# Reading a nanobody interface: substitutions against an HPt domain

The target is an HPt domain-containing protein from Hyphomonadaceae, and the binder is a nanobody, a single-domain antibody fragment. HPt domains typically relay phosphoryl groups in bacterial signalling. Every structure and every binding outcome described here is computed; none is measured.

Target sequence: MVKSLFKMFNKPKKGKELLTELDVSRVVGKPAEAEDSSEETPSDESIAQSNIEVWKQNDLDLLQVTWDACRQDPSNEESGEAFRNALHNLHGASGAYGGGALTRLSGSLHQLVSGVEDFHEEAALINLHVQACRATSFGESADGVADAVCDALEFQVGMRLIG

Starting nanobody sequence: QVQLQESGGGLVQAGGSLRLSCTTSGLTDSIRVVSWFRQAPGEEREFVGAIILSLDLTDYADSVKGRFTISRDNAKNTFYLQMNSLKTEDTAVYYCAALVYLPGGRLPFSFYWGQGTQVTVSS

Backbone model:
Amino acid sequence: MVKSLFKMFNKPKKGKELLTELDVSRVVGKPAEAEDSSEETPSDESIAQSNIEVWKQNDLDLLQVTWDACRQDPSNEESGEAFRNALHNLHGASGAYGGGALTRLSGSLHQLVSGVEDFHEEAALINLHVQACRATSFGESADGVADAVCDALEFQVGMRLIG
Amino acid sequence: QVQLQESGGGLVQAGGSLRLSCTTSGLTDSIRVVSWFRQAPGEEREFVGAIILSLDLTDYADSVKGRFTISRDNAKNTFYLQMNSLKTEDTAVYYCAALVYLPGGRLPFSFYWGQGTQVTVSS
């Protein structure tokens, strides 16, 4: 799965079109490799934990909706600003949402969007990040796959920024 | 801060083999990806291959797949690019690069580059 992500990024410019078809859910947070015998104790805590999960989903939904608006009308500065704000808020809150891959993915996306001249030129890579952020809500992926996805996406962002 | 030093470049005949080394020092526990790039005269820098250290997962550019292999020796903090069946088109300056994760900084990750080593493949 992660090797396929590398191949997509390695392909010629036509490969950007292929990236829009990536099934990120197979890489991050999919139950196919889920530890069904995991001894993790579910969070059985308070109403506060339930509220945090709702807030996380709302922030992820807002990120998706604002990104979709940017893709539909790249010349609209208001949609671009809404997307930047949704992303900033998600990244800032990611520690409260459990941190981990979500913090890395939202941070990587923030670096990309802030660091390039026109982020609309990076639509395929942005879409992969948005999908990966949403996939973190499906639970833990097996065997460090989430870390590998973060590493690969951060690498691609680094390539855009020339280090 | 991470430092990278390539070695092993040189002149080799087409069909031959060469092994490049990339020795890393500094924040080696923070390195997430090690990669190889190359740049021929008058061309843009081209991705050659990478290893994602969390899973030892490798991938390669189509132009070198099956001929080049990345490996590492953790005890020596060294990464290798084994280049087999070399072609004149492989002539370039080869660079290793490291993606380093630095939480809490201005940027959560940074790229570090070596100085490059020349590989020349003669016909």

Residue numbers run sequentially along each chain, not by an antibody numbering scheme. In the starting model, the nanobody sits mainly on the target's helical stretch around Asp147 to Met159, with further contacts near Arg104 to Gln111 and at the target's N-terminus. Target Phe155 is a shared hydrophobic contact: binder Val33, Ser35, Phe47, Leu99 and Phe111 all reach it. In CDR2, Ile52 and Leu55 lie against target Ala148, while Ser54 hydrogen-bonds to target Asp151. In CDR3, Phe109 spans several target residues, from Ser108 to Gly158. Binder Arg32 contacts target Asp151 but also sits near target Arg104, a like charge. Each round below compares a variant with the parent sequence, meaning the best design so far.

Round 1. The substitution is Phe111 to Leu, late in CDR3. The phenylalanine rests against target Phe155. What happens to predicted binding with Phe111 to Leu is that it goes down, so the parent sequence stays as it is. The model gives no dependable placement for the variant, so there are no new contacts to read. One plausible reason is that leucine lacks the aromatic ring that phenylalanine offers to target Phe155.

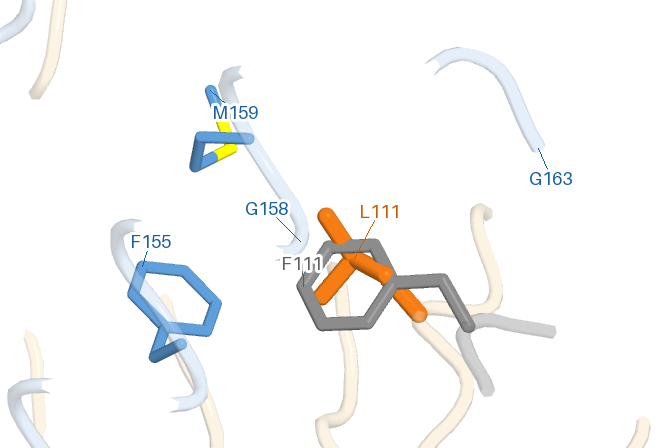
Close-up of Phe111 to Leu, with the old side chain in gray, the new one in orange and target residues Phe155, Gly158, Met159 and Gly163 in blue. Here and below, any dashes link polar atoms that lie close in one sampled model; some don't hold up in repeat predictions, and the text doesn't count them.

Round 2. Two substitutions come together: Leu57 to Phe in CDR2 and Leu107 to Arg in CDR3. Leu57 has no steady contact with the target, and Leu107 lies against target Gln111. Against the target, the double variant is predicted to perform on par with the parent sequence, and it is not carried forward. Phe57 now reaches target Lys3 and Phe6, and Arg107 keeps the Gln111 contact. Tyr101 gains target Glu154, but Ser54 loses its hydrogen bond to Asp151, Ile52 loses Ala152 and Phe109 loses Gly158. The gains and losses may roughly cancel, though the pair cannot be separated.

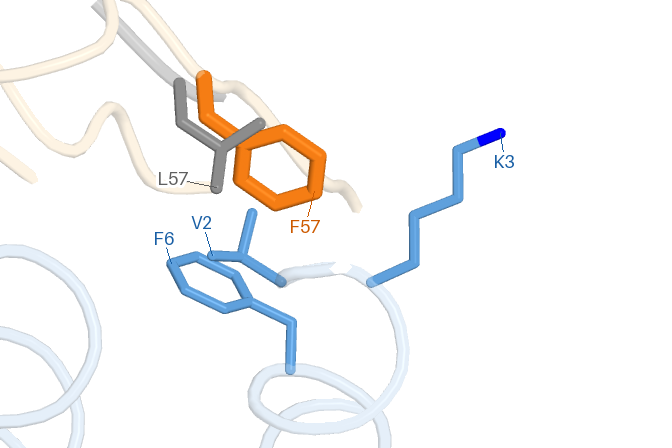
Close-up of Leu57 to Phe, with target residues Val2, Lys3 and Phe6.

Round 3. The substitution is Leu99 to Phe, in CDR3. The leucine contacts target Glu154 and Phe155. It is Leu99 to Phe whose consequences for binding are reported here: predicted binding improves by a large margin, and the variant becomes the parent sequence. Phe99 touches the same two target residues. Elsewhere, Leu55 gains target Val145, while Phe109 gives up Ser108 and Val157. The contact list alone does not explain so large a gain; an aromatic side chain beside target Phe155 is a likely contributor.

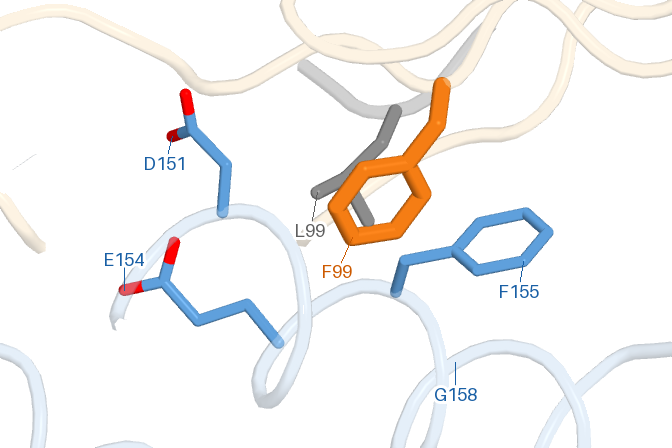
Close-up of Leu99 to Phe, with target residues Asp151, Glu154, Phe155 and Gly158.

Round 4. Two substitutions are combined: Val33 to Ile in CDR1 and Leu107 to Arg in CDR3. In the current parent sequence, Val33 lies against target Phe155, and Leu107 has only a slight contact with target Gln111. What happens to predicted binding with this pair is that it goes down, and neither change is kept. Ile33 holds Phe155 and adds target Asp151, whereas Arg107 has no steady contact. A charged side chain without a partner is a plausible cost, but this round does not isolate it.

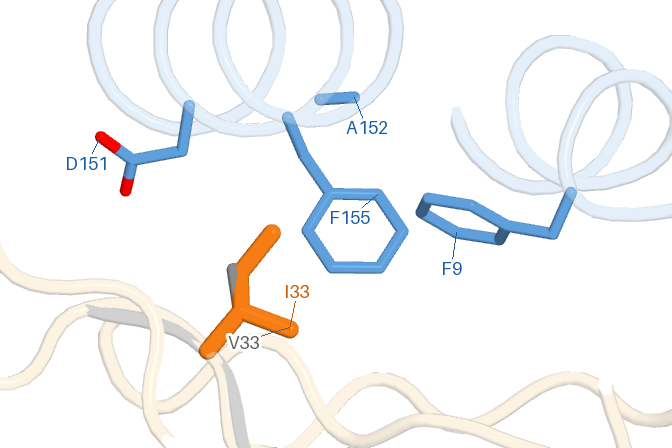
Close-up of Val33 to Ile, with the old binder laid onto the new pose and target residues Phe9, Asp151, Ala152 and Phe155.

Round 5. The substitution is Ser54 to Asp, in CDR2. The serine sits at the edge of contact with target Gly144, Asp147, Ala148 and Asp151. Against the target, the Ser54 to Asp variant is predicted to perform far worse than the parent sequence, which is retained. No reliable pose emerges, so the new contacts are unknown. The likely problem is charge: aspartate brings a negative group towards two target aspartates, Asp147 and Asp151.

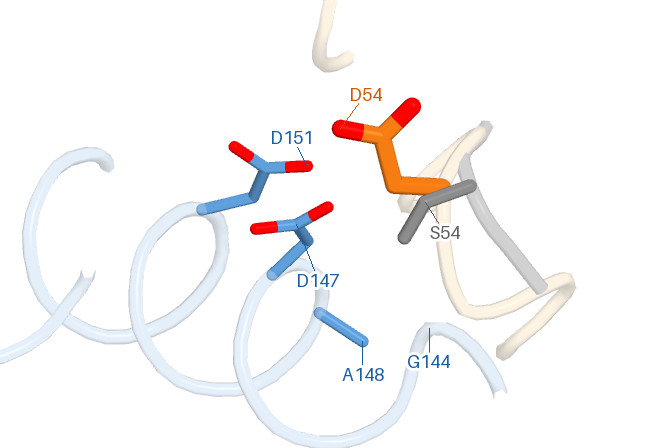
Close-up of Ser54 to Asp, with the variant laid onto the earlier design's pose and target residues Gly144, Asp147, Ala148 and Asp151.

Round 6. The substitution is Ser35 to Met, in CDR1. The small serine lies against target Phe155. It is Ser35 to Met whose consequences for binding are reported here: predicted binding worsens severely, and serine stays. The model does not settle on a pose it can support. Methionine is much larger than serine, so crowding beside Phe155 is a reasonable inference.

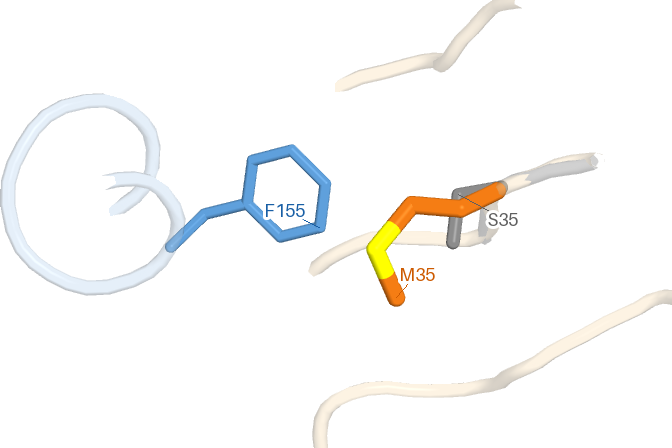
Close-up of Ser35 to Met, with the variant laid onto the earlier design's pose and target residue Phe155.

Round 7. The substitution is Val33 to Met, also in CDR1. Valine contacts target Phe155. What happens to predicted binding with Val33 to Met is that it goes down sharply, and the parent sequence keeps its valine. Again the variant has no pose firm enough to interpret. Methionine is hydrophobic, so polarity is not the issue; its longer, more flexible side chain may suit this position poorly.

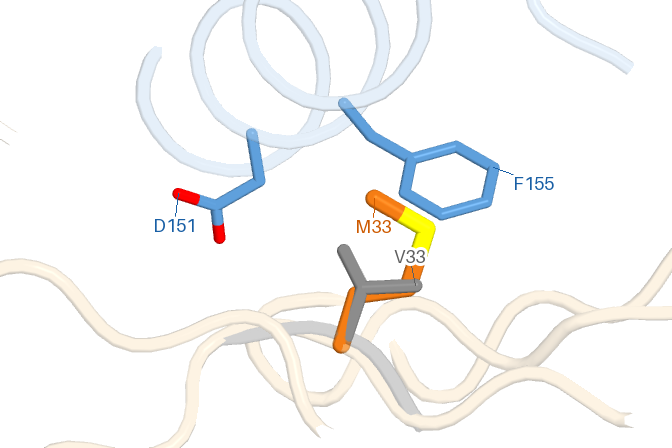
Close-up of Val33 to Met, with the variant laid onto the earlier design's pose and target residues Asp151 and Phe155.

Round 8. The substitution is Leu57 to Val, in CDR2. The leucine makes only a marginal contact with target Ala148. Against the target, the Leu57 to Val variant is predicted to perform on par with the parent sequence, and leucine is retained. Val57 has no steady target contact. Because the original contact is so slight, losing it plausibly costs little, and valine remains hydrophobic.

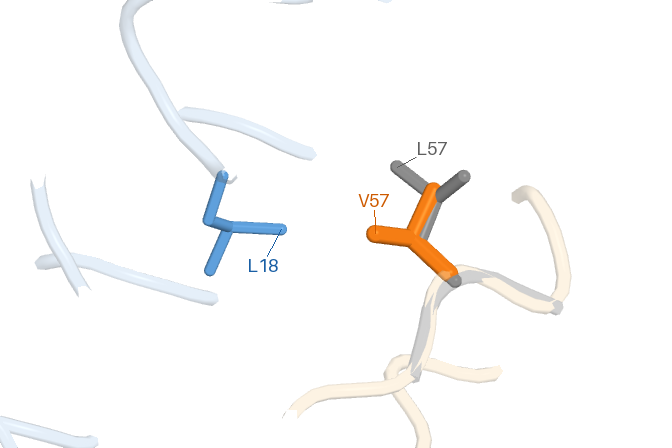
Close-up of Leu57 to Val, with the old binder laid onto the new pose and target residue Leu18.

Round 9. The substitution is Phe99 to Trp, at the CDR3 position that changed in round 3. Phe99 contacts target Glu154 and Phe155. It is Phe99 to Trp whose consequences for binding are reported here: predicted binding worsens, and phenylalanine stays in the parent sequence. Trp99 touches the same two residues, so the contacts do not explain the drop. Tryptophan is also aromatic but bulkier, and its extra size may be the difficulty.

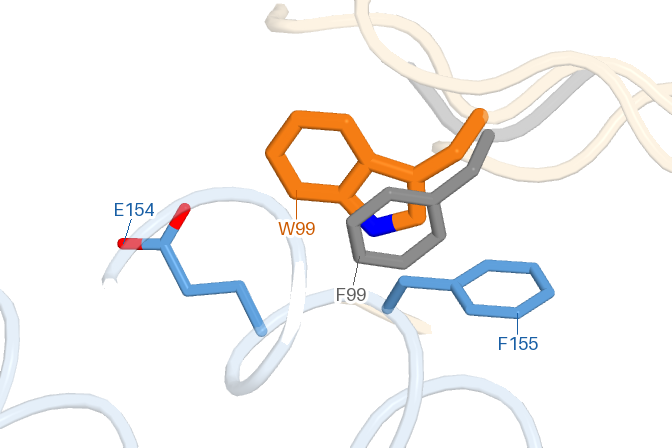
Close-up of Phe99 to Trp, with the old binder laid onto the new pose and target residues Glu154 and Phe155.

Round 10. Two CDR2 substitutions come together: Ile52 to Leu and Leu57 to Ser. Ile52 lies against target Ala148, Asp151 and Ala152; Leu57 has its marginal contact with Ala148. What happens to predicted binding with this pair is that it goes down, and neither change is carried forward. Leu52 keeps Ala148 and gains target Phe6, but loses Asp151 and Ala152. Ser57 only grazes target Val2. The altered packing at 52 and the polar serine at 57 could each contribute, and the round cannot apportion the loss.

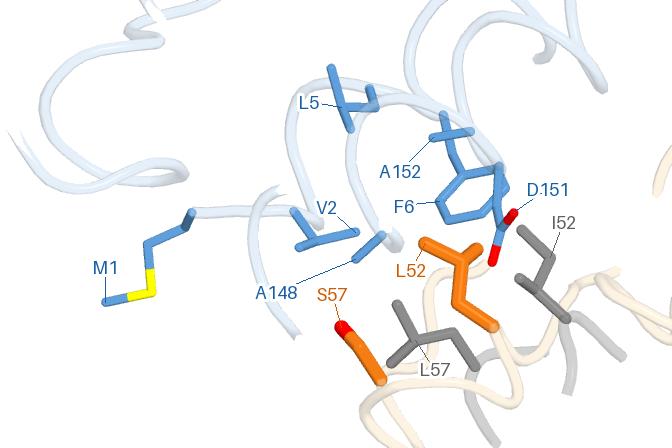
Close-up of Ile52 to Leu and Leu57 to Ser, with target residues Met1, Val2, Leu5, Phe6, Ala148, Asp151 and Ala152.

Round 11. Phe111 to Leu returns, now in the parent sequence that carries Phe99. Here Phe111 contacts target Phe155, Gly158, Met159 and Ile162. Against the target, the Phe111 to Leu variant is predicted to perform worse than the parent sequence, which remains unchanged. The binder shifts on the target, and Leu111 keeps only Ile162. The smaller, non-aromatic side chain probably cannot cover the same patch.

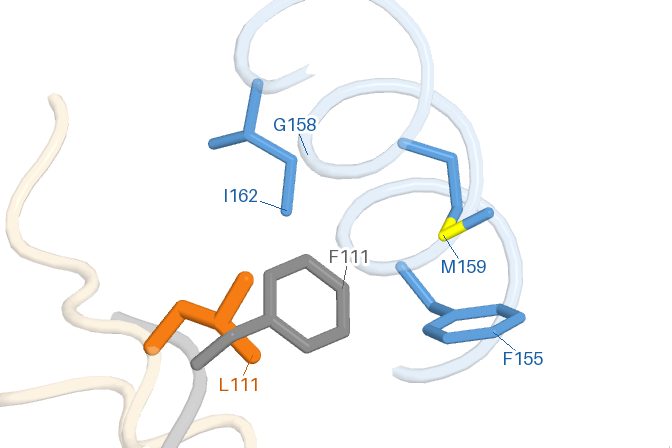
Close-up of Phe111 to Leu, with target residues Phe155, Gly158, Met159 and Ile162.

Round 12. Arg32 to Lys in CDR1 joins Phe111 to Leu in CDR3. Arg32 contacts target Asp151 and lies near the like-charged target Arg104; Phe111 has the four contacts just described. It is this pair whose consequences for binding are reported here: predicted binding worsens by a large margin, and both original residues stay. The pose shifts. Lys32 still reaches Asp151, but Leu111 has only a faint contact with Ile162. Leu107 gains target Leu161, and Pro108 gains Glu154 and Gly158, while Ser35 loses Phe155 and Phe99 loses Glu154. Leu111 alone is predicted to do less damage, so Lys32 may add to the loss; since lysine keeps the positive charge, charge alone does not explain it.

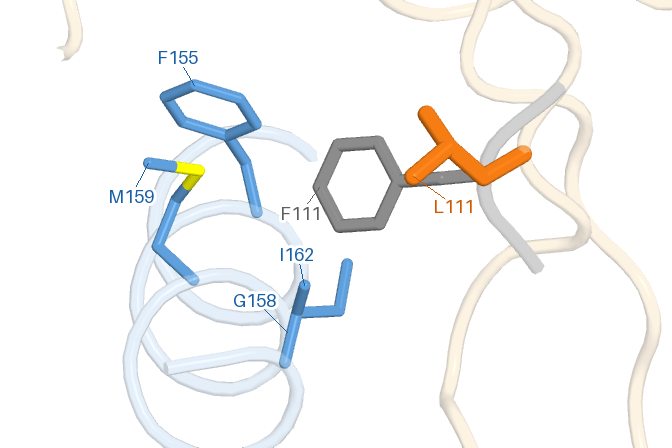
Close-up of Phe111 to Leu in the variant that also carries Arg32 to Lys, with target residues Phe155, Gly158, Met159 and Ile162.

Round 13. The substitution is Leu57 to Ala, in CDR2. The leucine has its marginal contact with target Ala148. What happens to predicted binding with Leu57 to Ala is that it goes down, so leucine remains. Ala57 makes no steady target contact, but neither does Val57, which holds level in round 8. Contacts therefore do not explain the difference; alanine's smaller hydrophobic side chain is one possible factor.

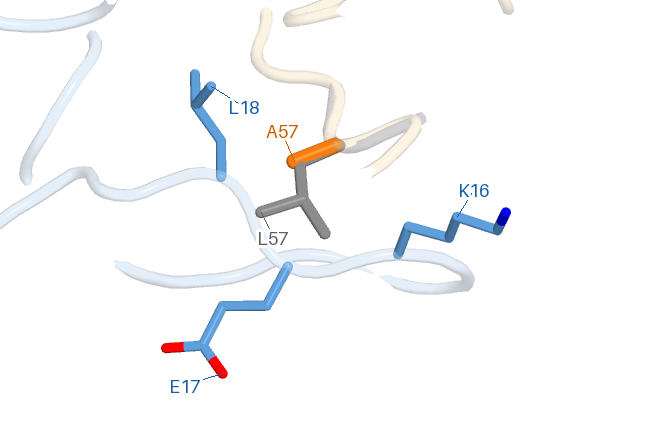
Close-up of Leu57 to Ala, with the old binder laid onto the new pose and target residues Lys16, Glu17 and Leu18.

Round 14. The substitution is Ser35 to His, in CDR1. Serine lies against target Phe155. Against the target, the Ser35 to His variant is predicted to perform far worse than the parent sequence, and serine is kept. The model offers no pose that can be trusted. Histidine, like methionine, is much bulkier than serine, so both results fit a position with little room to spare.

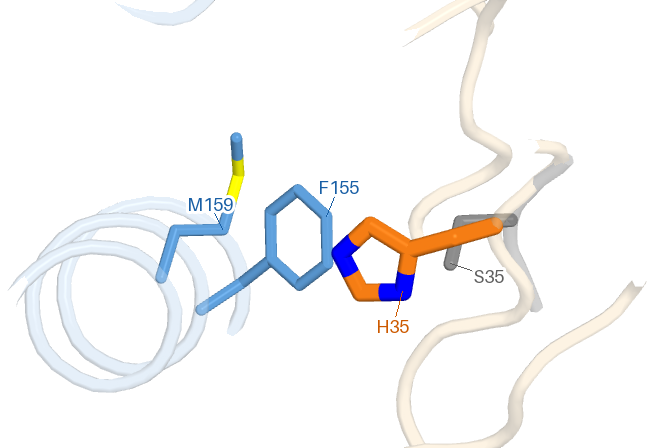
Close-up of Ser35 to His, with the variant laid onto the earlier design's pose and target residues Phe155 and Met159.

Round 15. Two substitutions come together: Val33 to Ile in CDR1 and Ser54 to Ile in CDR2. Val33 contacts target Phe155, while Ser54 sits at the edge of Gly144, Asp147, Ala148 and Asp151. It is this pair whose consequences for binding are reported here: predicted binding improves, and both changes enter the parent sequence. Ile33 contacts Asp151 as well as Phe155, and Ile54 settles against Asp147 and Ala148. Added hydrophobic surface in both places is a likely reason, although the two contributions remain unseparated.

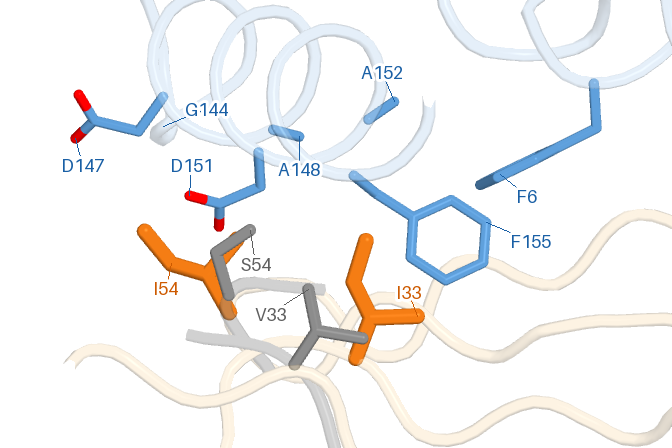
Close-up of Val33 to Ile and Ser54 to Ile, with target residues Phe6, Gly144, Asp147, Ala148, Asp151, Ala152 and Phe155.

Round 16. The substitution is Phe109 to Gln, in CDR3. The phenylalanine contacts target Gly158 and Ile162. What happens to predicted binding with Phe109 to Gln is that it goes up, and glutamine enters the parent sequence. Gln109 itself has no steady target contact. Nearby, Tyr101 contacts target Arg104, the backbone of Gly105 hydrogen-bonds to target Gln111, and Leu107 gains Ser108. These neighbouring contacts may compensate for the lost phenylalanine.

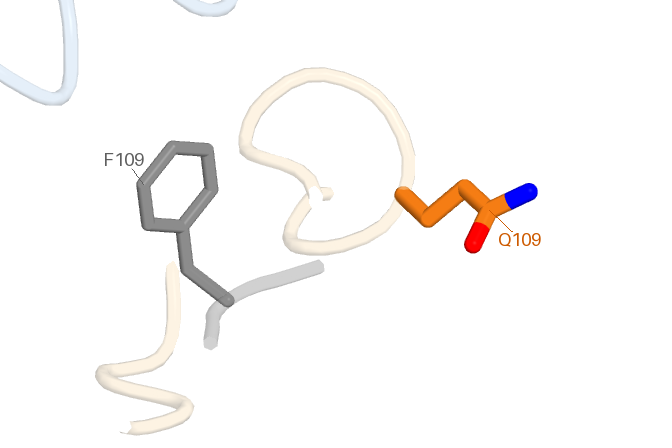
Close-up of Phe109 to Gln, with the old binder laid onto the new pose and no target residue close enough to be drawn.

Round 17. The substitution is Phe111 to Ile, in CDR3. Phe111 contacts target Phe155, Gly158, Met159 and Ile162. Against the target, the Phe111 to Ile variant is predicted to perform far worse than the parent sequence, and phenylalanine stays. Ile111 retains Phe155 and Ile162 but loses Gly158 and Met159. Ser35 also loses Phe155, Gly105 loses its backbone hydrogen bond to Gln111, and Leu107 loses Val157. As with leucine, an aliphatic side chain appears unable to replace the aromatic ring.

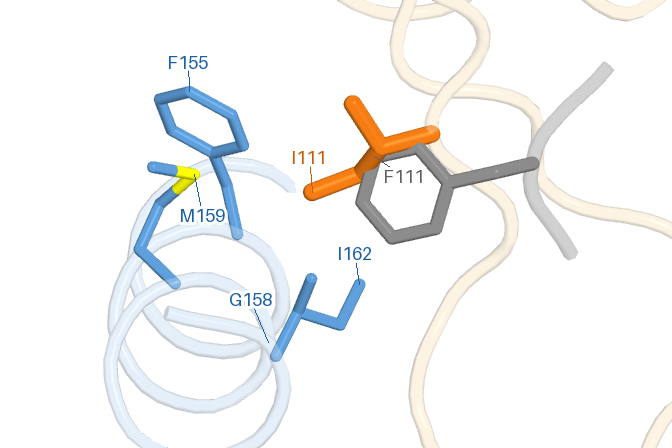
Close-up of Phe111 to Ile, with target residues Phe155, Gly158, Met159 and Ile162.

The overall best is the design from round 16. It carries Val33 to Ile, Ser54 to Ile, Leu99 to Phe and Phe109 to Gln, and its predicted binding is far better than that of the starting design.

Final nanobody sequence: QVQLQESGGGLVQAGGSLRLSCTTSGLTDSIRIVSWFRQAPGEEREFVGAIILILDLTDYADSVKGRFTISRDNAKNTFYLQMNSLKTEDTAVYYCAAFVYLPGGRLPQSFYWGQGTQVTVSS

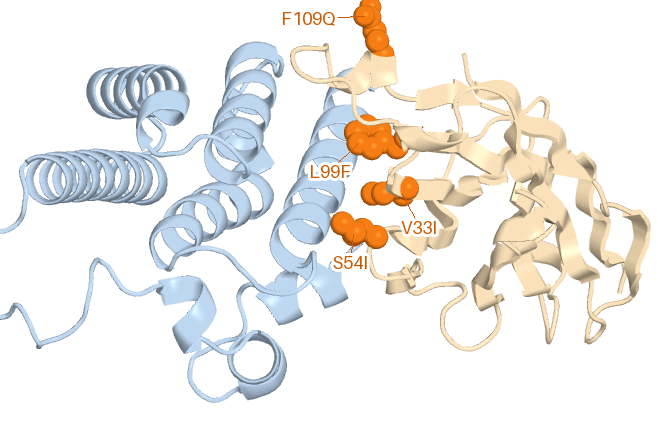
The whole final complex, with the target in pale blue, the binder in pale orange and the side chains that differ from the start as orange spheres.

What does this target want from a binder? The predictions favor a hydrophobic interface centred on target Phe155, with well-fitted side chains around it. Binder position 111 calls for phenylalanine: leucine and isoleucine both lower predicted binding. Position 99 also favors phenylalanine, above both leucine and the larger tryptophan. Position 35 favors small serine, since methionine and histidine are both predicted to be very costly.

At position 33, valine and isoleucine are compatible with strong designs, but methionine is not. Isoleucine there improves the prediction only alongside Ile54, so its own share is unknown. Position 54 sits near target Asp147, Ala148 and Asp151. The predictions favor avoiding a negative charge there, and a hydrophobic isoleucine is supported as part of that same pair.

Other positions need more cautious advice. At 57, leucine or valine is preferable to alanine, though contacts do not show why. Keeping Ile52, Arg32 and Leu107 is prudent, but their replacements were tested only in combinations. Arginine at 107 accompanies one level result and one loss, so its own effect is unresolved. Finally, position 109 shows that a large hydrophobic residue is not always needed: glutamine is predicted to do better there, even without a steady contact of its own.